# Reading an antibody interface on a bacterial TRAM domain-containing protein

The surface this antibody covers mixes nonpolar side chains with charged ones, spread over strands, loops and a short helix of a bacterial TRAM domain-containing protein. The binder is an Fv, a paired heavy-chain and light-chain variable domain. Every structure and outcome here comes from computational prediction of the interface, and none from measurement.

Target: MARPRPEKQQEETKPAPAQPATRTVLSMQLRIGDRFSDETGAWEVVGRPYTTEGGKIVHARVQRVGQPASVEVRSWDAFKRISVRRATTEEGS

Starting antibody: VH: EVQLVESGGGVVQPGRSLRLSCAASGFNLNDYLIHWVRQAPGKGPEWVAVIFIDYSYKHSADSVKGRFTISRDNSFNTLYLQMNSLGPEDTAVYYCARDLGDEDVEVGELSFKFWGQGTLVTVSS VL: QSVLTQPPSVSGAPGQRVTISCTGSSSNNLGGSYVHWYQQLPGRAPKLLIFDNNKRPSGVPDRFSGSKSGTSASLAITGLQTEDEAYYYCQSYSYSLHSFVFGGGTKVTVL

This is the structural model for those sequences.
């Protein structure tokens, strides 16, 4: 077993997280701050996801990146896979 | 070593209730989709319900919606299936199952990799 | 019930190849869905055999393989062995039904 490194340097091979990692999540796993893109542009989740129809449909308040007045609700099957960029604070989780 | 152990099955009369337990070890329940899947004698498996604890997400099959409820005890690694208004059609072995997502916690592959050995529920008039 | 259709049984002699089909319905045609396969021995829980159409978990012999084409999926077993006698189930998630769905199962008999 290699001896402990100076604080997390090897664990954090990215010394400064320059940009959020892209990952695929289920719609029910979206978090506030997640960003995704579609044909109409880049969007950011701004409200905690919630469900209707007994858990079948997930809804989230989203806004166009950089345009707070552009808030709207998006809806998906709860198991829809969505490619997101998620902020660096989640690298520890 | 992921382990799932079901308990609480038994013989009950129609109309009665039963609560099943799923004791999990070897992983953090909060990070995974956990399911109940049942299998009636001589039949294929039937999905019953799912929970994702971290987001308080729950979803159940239409055939049991309103009658069955997934819940969690204050114990960190035990889930429950509360089954109310049981009928003969609910007779089955009940399995607790986890998705394959231990390598990819962002997206489950929507499959069932880890299963318990099951607990038998018989609804007999 | 069985949203996915499988033949009730298939058989083969040791060493032969058998295939098991899994066909969706008009309400769940498997388009855009991944298909998974399970082996179930008598008295035992199902065991994941193939996931994401064609991937094998660690420990599953390479004589088991899966494929998917449009509305239909297939499990193939080559080099059939007596221990392969079991029930086999396909499974997917149906976005139209908002539900995890299984086939009714196929009994493989080794002659």
């Amino acid at each position: 077993m290699a001896r402990p490194r100076p604080e997390k340097q090897q664990e954090e091979t990215k010394p400064a997280p320059a940009q959020p990692a892209t990952r695929t999540v289920l719609s029910m796993q979206l978090r506030i701050g997640d960003r995704f893109s579609d044909e109409t542009g880049a969007w950011e989740v701004v409200g905690r996801p919630y469900t209707t129809e007994g858990g079948k449909i997930v809804h989230a308040r989203v806004q166009r990146v950089g345009q707070p007045a552009s808030v709207e609700v998006r809806s998906w099957d709860a198991f829809k896979r969505i490619s997101v960029r998620r902020a660096t604070t989640e690298e520890g989780s | 070593e992921v382990q799932l152990v079901e308990s609480g099955g038994g013989v009950v009369q129609p109309g009665r209730s039963l609560r099943l337990s799923c004791a999990a070890s070897g992983f953090n329940l909060n990070d995974y989709l956990i399911h109940w899947v049942r299998q009636a004698p001589g039949k294929g498996p039937e999905w019953v319900a799912v929970i994702f604890i971290d987001y308080s997400y729950k979803h159940s099959a239409d055939s049991v919606k309103g009658r069955f409820t997934i819940s969690r005890d204050n114990s960190f690694n035990t889930l429950y299936l509360q089954m109310n208004s049981l009928g003969p059609e609910d007779t089955a072995v009940y399995y607790c199952a986890r998705d394959l997502g231990d390598e990819d916690v962002e997206v489950g592959e929507l499959s069932f990799k880890f299963w318990g050995q099951g607990t038998l529920v018989t609804v007999s008039s | 019930q069985s949203v996915l259709t499988q033949p009730p049984s298939v058989s083969g002699a040791p060493g032969q190849r058998v295939t098991i089909s899994c066909t969706g319905s008009s309400s769940n045609n498997l388009g855009g869905s991944y298909v998974h396969w399970y082996q179930q021995l008598p008295g035992r829980a199902p065991k994941l055999l193939i996931f994401d159409n064609n991937k094998r978990p660690s420990g599953v012999p390479d004589r088991f393989s899966g494929s998917k084409s449009g509305t239909s999926a297939s499990l193939a077993i080559t080099g059939l062995q007596t221990e392969d006698e079991a029930y086999y189930y396909c499974q997917s998630y149906s976005y139209s039904l908002h539900s995890f769905v299984f086939g009714g199962g196929t009994k493989v008999t080794v002659l």

Numbering runs sequentially along each chain and follows no antibody convention. At the start, heavy-chain CDR-H2 lies against the target's Met28, Gln29 and the loop around Gly55. Light-chain CDR-L3 meets target Asp77 and Phe79, while heavy-chain CDR-H3 reaches target Arg23 and Phe79. Each mutant is built on, and compared with, the template, meaning the best design so far.

## Heavy-chain F52L + D104E + V107T

Phe52 in CDR-H2 rests on target Gln29. In CDR-H3, Asp104 has no steady partner and Val107 grazes target Arg81. What comes of a smaller side chain at 52 and two modest loop changes?

Predicted affinity rises, and this mutant becomes the template. Leu52 touches both Met28 and Gln29 of the target, while Glu104 and Thr107 do about as little as their predecessors. Leucine may fit the helix better, though the three replacements cannot be separated.

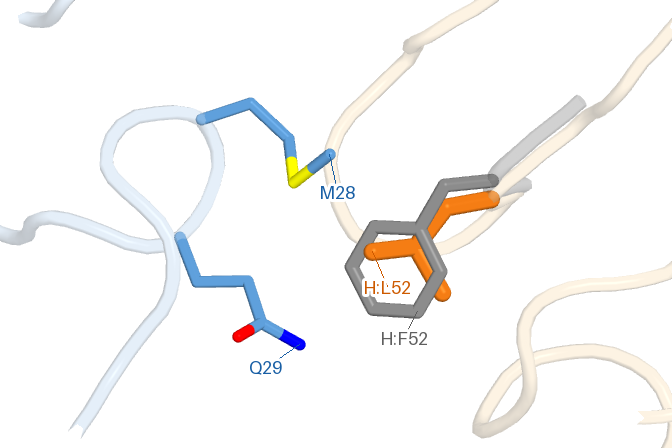
Heavy-chain F52L beside target Met28 and Gln29, with the old side chain gray, the new one orange and target residues blue. Each close-up shows one of several predicted models, with close polar atoms joined by dashes; only those that persist from model to model count as bonds in the text.

## Heavy-chain V50Y + H59L and light-chain H98I

Heavy-chain Val50 brushes target Phe79, and His59 hydrogen-bonds to the target's Gly54 backbone while lying against Gly55 and Lys56. Light-chain His98 contacts target Lys56 and hydrogen-bonds to Asp77. Can nonpolar side chains stand in for both histidines, alongside a larger residue 50?

The mutant ranks far lower, and no reliable binding mode emerges. Neither leucine nor isoleucine can make the histidines' hydrogen bonds, a plausible cause, although Tyr50 might also crowd the site.

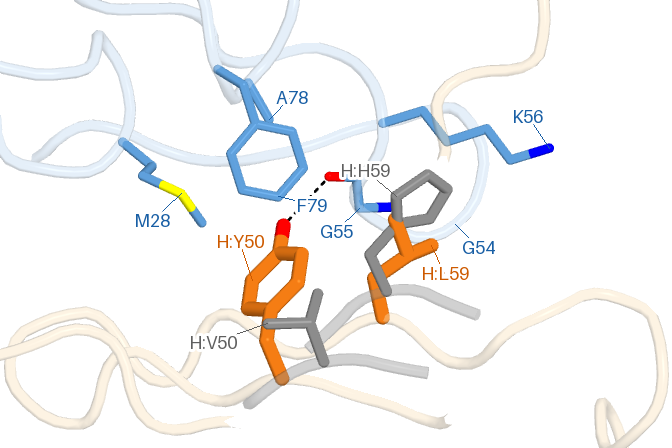
Heavy-chain H59L and V50Y near target Gly54, Gly55, Lys56 and Phe79.

## Heavy-chain L52Y + V105D + L110V

Leu52 touches target Met28 and Gln29, Val105 has no lasting contact, and Leu110 in CDR-H3 covers target Phe79 and Arg81. What if 52 grows, 105 gains a charge and 110 shrinks?

A weaker binder is expected, so the template stays. Tyr52 keeps the same partners, but Val110 trades Arg81 for target Leu26. Light-chain Tyr34 also loses Arg81, and light-chain Tyr95 loses Phe79, suggesting that this patch loosens.

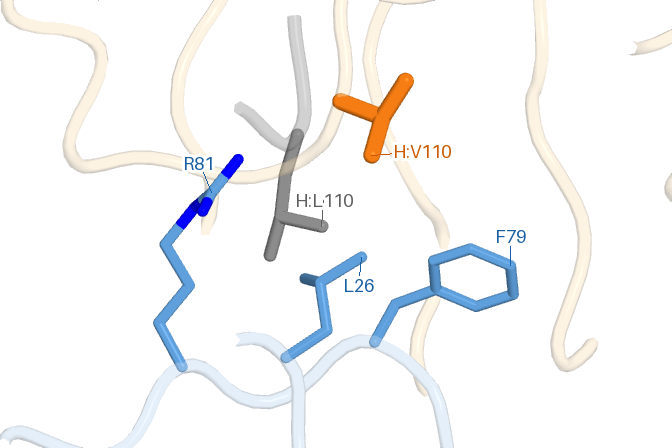
Heavy-chain L110V with target Leu26, Phe79 and Arg81.

## Heavy-chain Y57L + H59Y + L110V and light-chain F100L

Heavy-chain Tyr57 spans target Met28, Thr51, Gly55, Ala78 and Phe79, and hydrogen-bonds to the Gly55 backbone. Nearby His59 bonds to the Gly54 backbone, while heavy-chain Leu110 and light-chain Phe100 both touch Phe79. Can the aromatic rings be redistributed?

Predicted affinity falls sharply. The antibody shifts, Leu57 meets target Met28, Pro49 and Tyr50, and Val110 moves to Leu26. Tyr59 and light-chain Leu100 reach Phe79, but the hydrogen bonds from 57 and 59 vanish, as does one from heavy-chain Tyr55 to target Arg31. The new packing apparently cannot compensate.

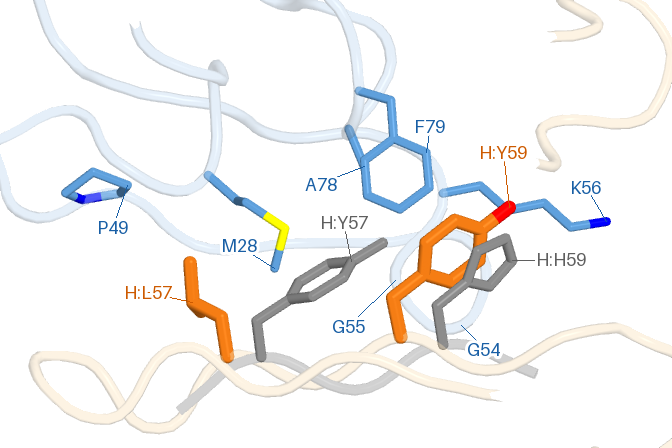
Heavy-chain Y57L and H59Y among target Met28, Pro49, Gly54, Gly55, Lys56 and Phe79.

## Light-chain H98L

His98 in CDR-L3 lies against target Lys56 and Asp77, hydrogen-bonding to the latter. Is a leucine of similar size enough?

This mutant ranks much lower, with no dependable placement on the target. Here a single replacement is responsible. Leucine offers the aspartate no hydrogen bond, so this charged spot probably needs a polar partner.

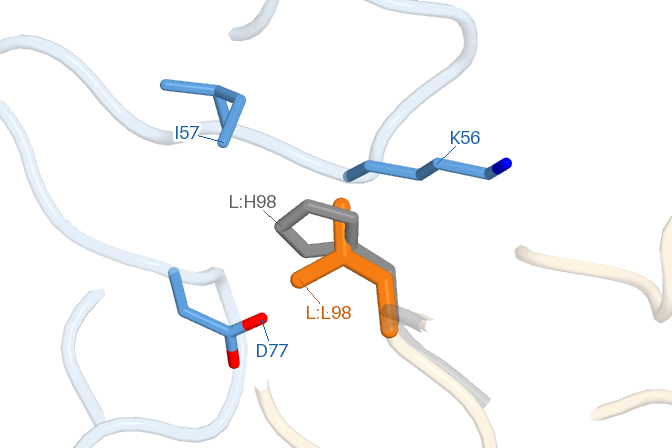
Light-chain H98L next to target Lys56, Ile57 and Asp77.

## Heavy-chain D54R

Asp54 sits in CDR-H2 without a steady target contact. Does reversing its charge matter?

The mutant is expected to be a stronger binder and takes over as template. Arg54 has no steady partner either, so direct contacts do not explain the gain.

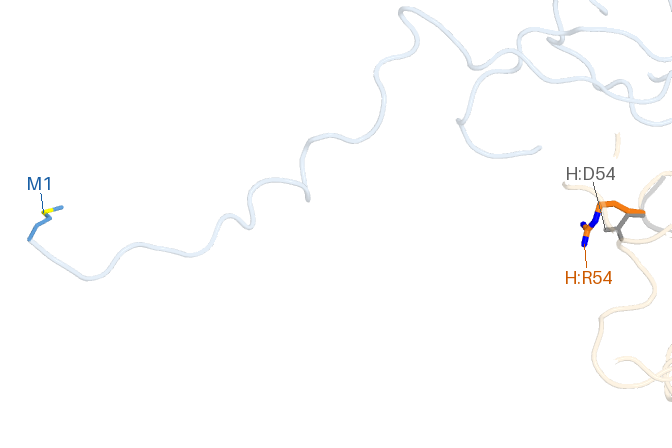
Heavy-chain D54R, shown with target Met1.

## Heavy-chain G108N

Gly108 in CDR-H3 only skims target Arg81. What does adding a polar side chain do?

Predicted affinity is essentially unchanged, and the template keeps glycine. Asn108 forms a backbone hydrogen bond to Arg81, a reminder that an added bond need not bring a net gain.

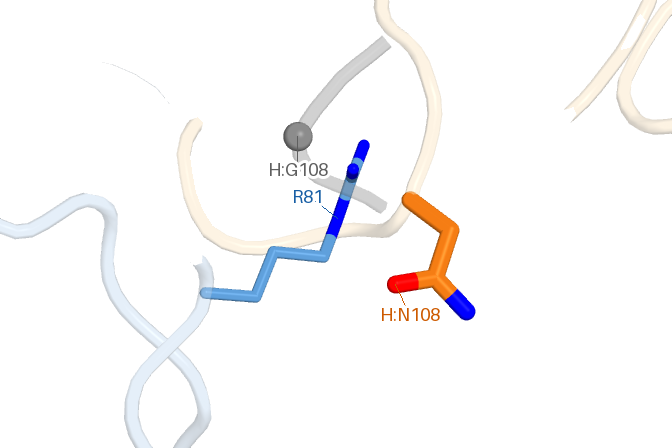
Heavy-chain G108N at target Arg81, with the old binder laid onto the new pose.

## Heavy-chain L52N + G101S + T107V + G108N

In the current template, Leu52 rests on target Gln29 and Gly101 has no steady contact. Thr107 lies against target Arg81, which Gly108 grazes. How does a polar residue 52 fare with three CDR-H3 replacements?

The mutant ranks lower. Asn52 moves to target Met28, Val107 leaves Arg81, Ser101 finds no partner, and Asn108 repeats its backbone bond. Heavy-chain Arg54 also approaches the like-charged target Arg31. Since G108N alone is neutral, the cost probably involves the other replacements.

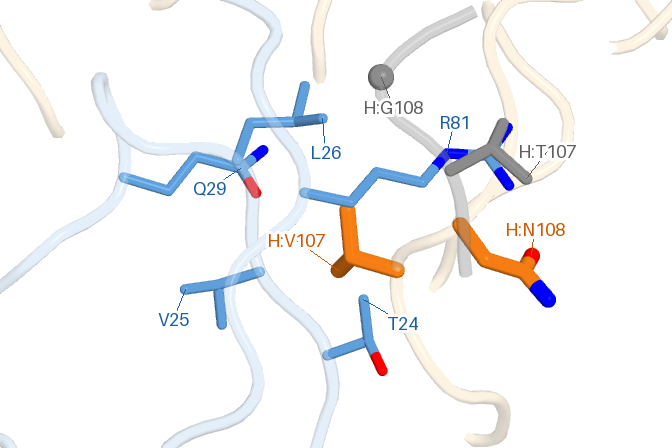
Heavy-chain T107V and G108N near target Thr24, Gln29 and Arg81, with the old binder superposed.

## Heavy-chain L52F + Y57D + V105S

Leu52 touches target Gln29, Tyr57 bridges from target Met28 to Phe79, and Val105 has no steady partner. Can a small acid serve at 57 when a ring returns to 52?

A much weaker binder is predicted. Phe52 contacts Met28 and Gln29 and Ser105 stays free, but Asp57 keeps only target Thr51. Heavy-chain Lys65 also loses its bond to the target's Gly54 backbone. Aspartate is probably too short and too polar for the space tyrosine fills.

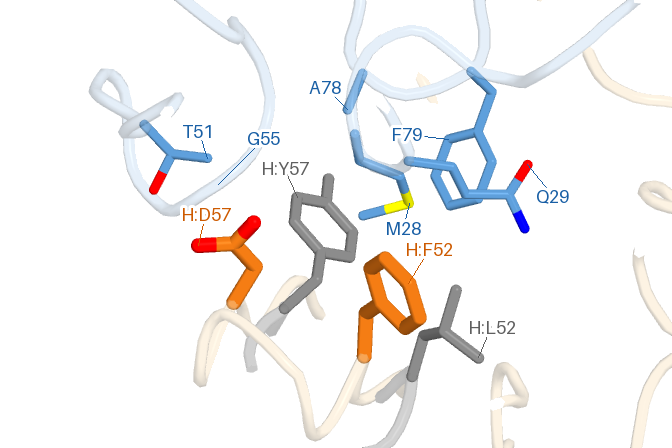
Heavy-chain Y57D and L52F with target Met28, Gln29, Thr51, Gly55 and Phe79.

## Heavy-chain T107Y + G108W and light-chain Y93L

Heavy-chain Thr107 and Gly108 sit by target Arg81. Light-chain Tyr93 contacts target Asp77 and Phe79, hydrogen-bonding to the aspartate. What happens when CDR-H3 gains two rings and CDR-L3 gives one up?

Predicted affinity drops steeply, and the pose changes. Trp108 makes a backbone bond to Arg81, but Tyr107 finds no steady partner. Leu93 keeps Phe79 and loses Asp77, while light-chain Tyr95 loses its bond to the Phe79 backbone. Disruption of this polar network is a likely contributor.

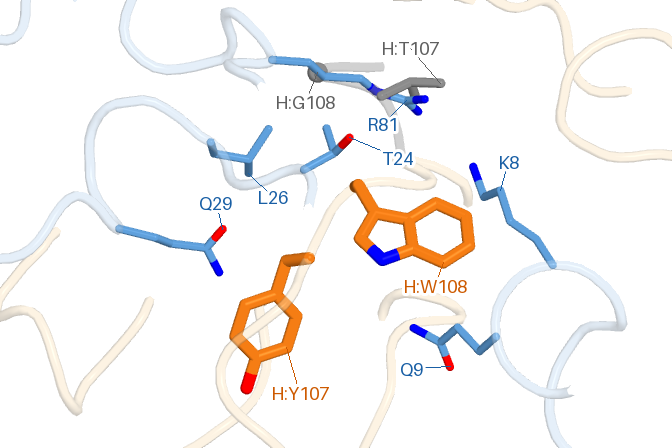
Heavy-chain G108W and T107Y near target Leu26, Gln29 and Arg81, with the old binder superposed.

## Heavy-chain V105I + G108N + K113R

Within CDR-H3, Val105 and Lys113 have no lasting target contacts, and Gly108 brushes target Arg81. Do two conservative replacements alter the effect of asparagine?

The ranking hardly moves, and the template is retained. Asn108 rests on Arg81, while Ile105 and Arg113 remain unengaged, consistent with little changing at the interface.

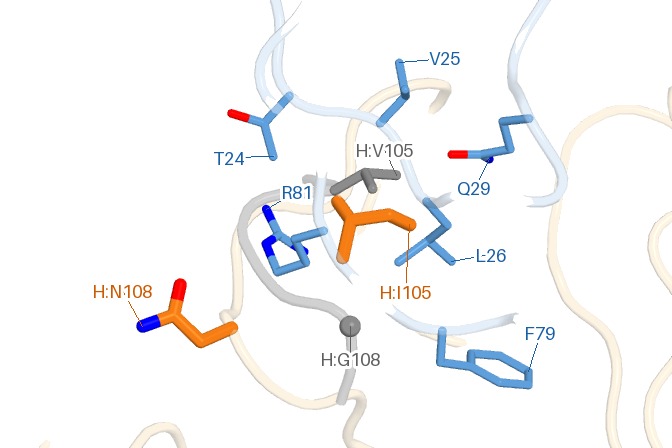
Heavy-chain V105I and G108N near target Leu26, Gln29, Phe79 and Arg81.

## Heavy-chain E103P + E104D + G108N and light-chain L97I

Heavy-chain Glu103 and Glu104 and light-chain Leu97 lack steady partners, and heavy-chain Gly108 skims target Arg81. What does asparagine do in a loop that also contains proline?

Predicted affinity rises, making this the new template. The pose shifts, and Asn108 now touches target Leu26 and hydrogen-bonds to Gln29, besides making its backbone bond to Arg81. Asp104 grazes target Arg23, while Pro103 and Ile97 stay free. Heavy-chain Glu1 and Val2 pick up Lys8, Gln9 and Glu11 in the target's N-terminal segment. Proline may reshape CDR-H3 so that asparagine fits better, but no mutant tests it alone.

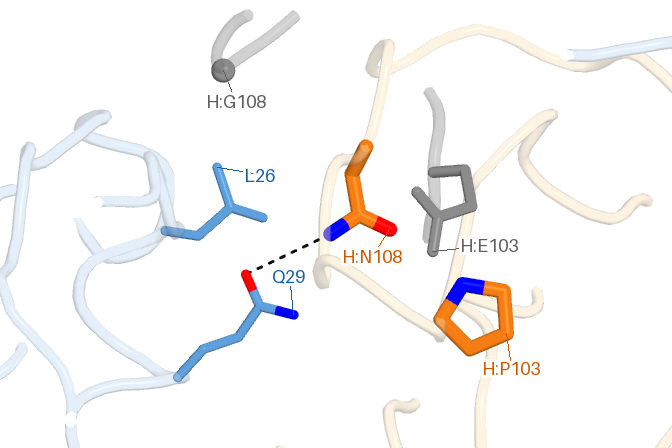
Heavy-chain G108N and E103P with target Leu26 and Gln29, the old binder laid onto the new pose.

## Heavy-chain F27Y + Y57L + K58S

Phe27 in CDR-H1 grazes target Glu11, and Lys58 brushes target Gly54 and Gly55. Tyr57 still spans Met28 to Phe79. Can leucine serve at 57 with His59 left in place?

The mutant is expected to bind more weakly. Tyr27 has no steady contact and Ser58 only glancing ones. In a shifted pose, Leu57 keeps Met28 and Thr51 and adds Pro49 and Tyr50, but leaves Gly55, Ala78 and Phe79. The N-terminal contacts of heavy-chain Glu1 and Val2 also disappear. Leucine seems to lack tyrosine's reach as well as its hydroxyl.

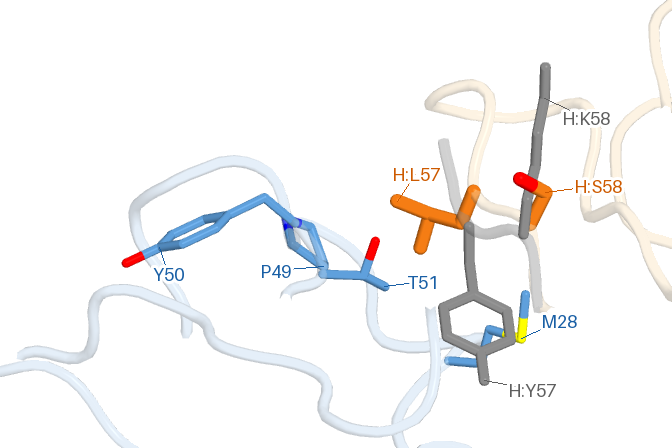
Heavy-chain Y57L and K58S by target Met28, Pro49, Tyr50 and Thr51, with the old binder superposed.

## Heavy-chain L52Y + L110V and light-chain N29I

Heavy-chain Leu52 meets target Gln29, and Leu110 now covers target Leu26, Phe79 and Arg81. Light-chain Asn29 has no steady contact. How does this template respond to tyrosine at 52 and valine at 110?

It ranks far lower. Tyr52 keeps Gln29 and Ile29 stays free, but Val110 retains only Phe79, and heavy-chain Glu1 and Val2 lose their contacts. Valine may be too short, though L110V is never tested alone.

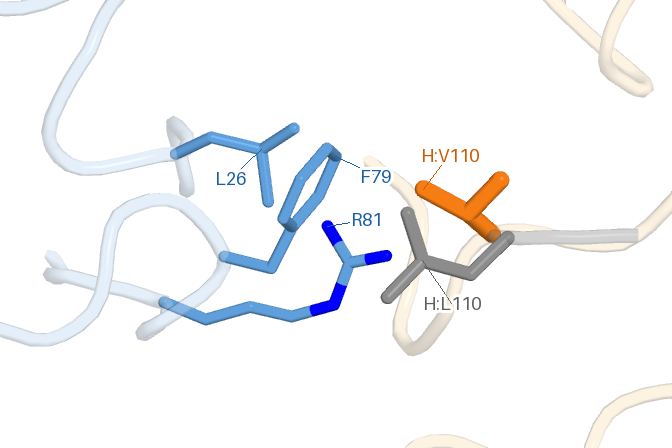
Heavy-chain L110V facing target Leu26, Phe79 and Arg81.

## Heavy-chain Y32S + E106L and light-chain Y93A + Y95S

Heavy-chain Tyr32 grazes target Glu11, and Glu106 forms salt bridges with target Arg23, Arg31 and Arg86. Light-chain Tyr93 and Tyr95 both contact target Asp77 and Phe79, with hydrogen bonds to the former's side chain and the latter's backbone, respectively. What follows from trimming three tyrosines and removing the acid?

Predicted affinity falls a long way as the antibody repositions. Ser32 has no partner, and Leu106 touches target Ala21 and Arg23 without any charge pairing. Ala93 and Ser95 still reach Phe79, but both leave Asp77. Losing the salt bridges and the tyrosines' bonds together probably accounts for much of the fall.

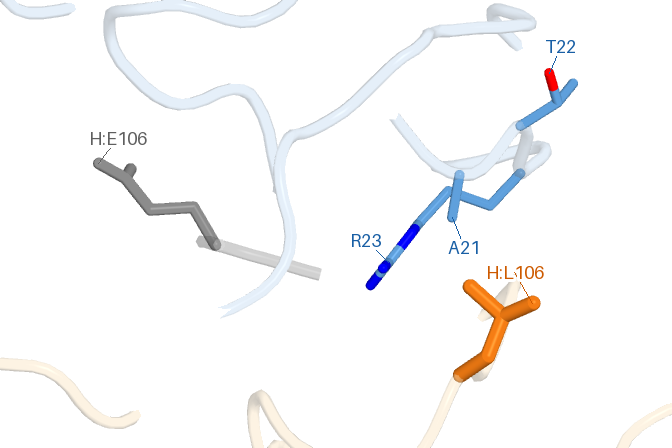
Heavy-chain E106L beside target Ala21, Thr22 and Arg23, with the old binder superposed.

## Heavy-chain Y55S + Y57V and light-chain Y95F

Heavy-chain Tyr55 lies on target Gln29 and Arg31 and hydrogen-bonds to the arginine. Heavy-chain Tyr57 and light-chain Tyr95 bond to the target backbone at Gly55 and Phe79, respectively. Can two smaller residues and a phenylalanine do these jobs?

The expected result is a far weaker binder. Ser55 loses contact, Val57 only skims target Gly54 and Gly55, and Phe95 touches Asp77 and Lys80 instead of Phe79. Heavy-chain His59 and Lys65 lose their bonds to Gly54, and heavy-chain Asp62 its salt bridge to Lys56. The tyrosines may therefore also hold neighbouring residues in position.

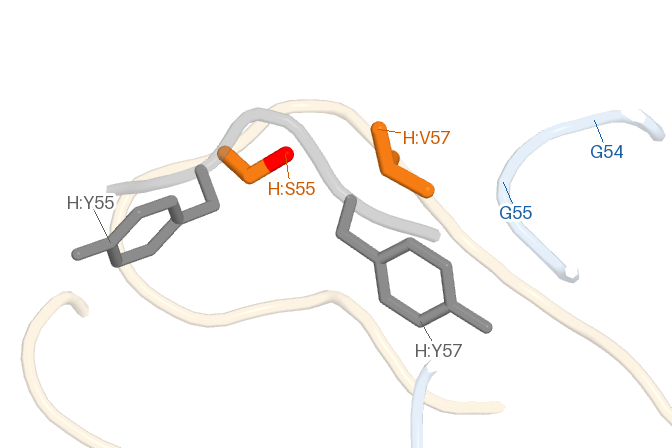
Heavy-chain Y57V and Y55S near target Gly54 and Gly55.

## Heavy-chain F27W + L52F and light-chain Y93G + H98F

Heavy-chain Phe27 brushes target Glu11, and Leu52 rests on target Gln29. Light-chain Tyr93 and His98 each hydrogen-bond to target Asp77. Can phenylalanine's ring substitute for histidine's amid these other replacements?

The mutant ranks much lower, and its placement is too uncertain to read contacts. Neither Gly93 nor Phe98 has a side chain able to bond to Asp77, which fits the result of H98L, although the heavy-chain replacements may contribute.

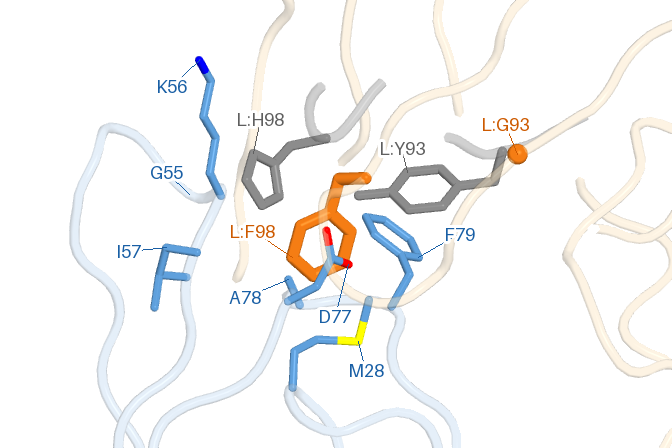
Light-chain H98F and Y93G with target Lys56, Asp77 and Phe79.

## Heavy-chain L52G + T107V + E109D

Leu52 contacts target Gln29, Thr107 grazes target Thr24, and Glu109 brushes target Lys14 and Arg81. What happens when residue 52 loses its side chain and the other two change subtly?

Predicted affinity falls, so the template stands. None of the new residues holds a steady contact. The pose shifts, heavy-chain Arg54 nears target Arg31, and heavy-chain Glu1 and Val2 lose their contacts. Removing the packing at 52 may let the antibody slide.

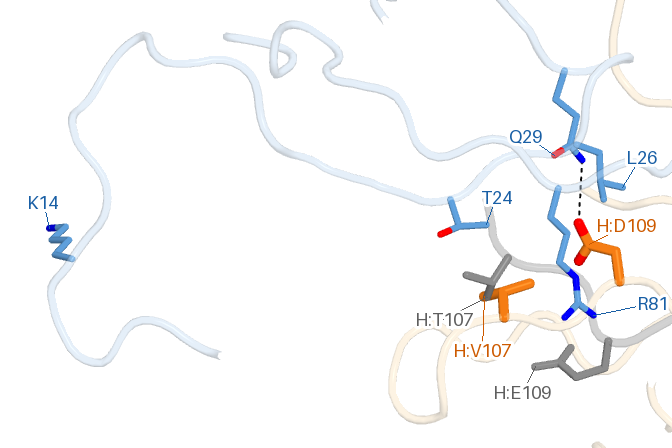
Heavy-chain E109D and T107V near target Lys14, Thr24 and Arg81.

## What this target wants from a binder

The best design carries heavy-chain F52L, D54R, E103P, V107T and G108N, plus light-chain L97I, with heavy-chain position 104 back at aspartate. It ranks far higher than the starting antibody, and its interface is confidently predicted.

Final antibody: VH: EVQLVESGGGVVQPGRSLRLSCAASGFNLNDYLIHWVRQAPGKGPEWVAVILIRYSYKHSADSVKGRFTISRDNSFNTLYLQMNSLGPEDTAVYYCARDLGDPDVETNELSFKFWGQGTLVTVSS VL: QSVLTQPPSVSGAPGQRVTISCTGSSSNNLGGSYVHWYQQLPGRAPKLLIFDNNKRPSGVPDRFSGSKSGTSASLAITGLQTEDEAYYYCQSYSYSIHSFVFGGGTKVTVL

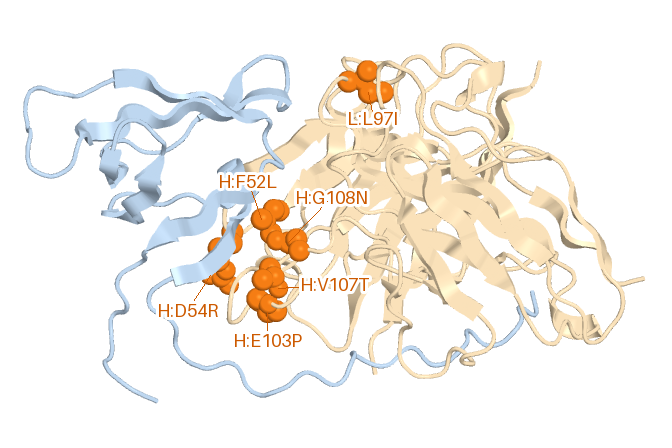
The final complex, with the target pale blue, the binder pale orange and side chains that differ from the start as orange spheres.

The predictions favor nonpolar packing around target Phe79, supplied by heavy-chain Leu33, Tyr57 and Leu110 and light-chain Tyr93, Tyr95 and Phe100. Beside it, target Asp77 calls for hydrogen-bonding partners, light-chain Tyr93 and His98, with the clearest evidence for the histidine. The target's Gly54–Lys56 loop suits heavy-chain Tyr57, His59 and Lys65, which bond to its backbone, and Asp62, which pairs with the lysine.

Around target Gln29 and Arg31, the favored heavy-chain residues are a medium-sized leucine at 52 and a tyrosine at 55. An acid at heavy-chain 106 complements the target's arginines. Heavy-chain Asn108 accompanies a gain only alongside E103P and its companion replacements, and Arg54 helps for reasons the contacts do not reveal. The target's N-terminal segment adds contacts, including salt bridges from its Glu11 and Glu12 to heavy-chain Arg98 and Lys113, but it is probably flexible and deserves less trust.

The predictions argue against nonpolar residues at light-chain 98, smaller residues at heavy-chain 57 or 110, and stripping the interface tyrosines of their rings or hydroxyls. Apart from the first, these warnings rest on combined replacements, so they speak more firmly about patches than about single positions.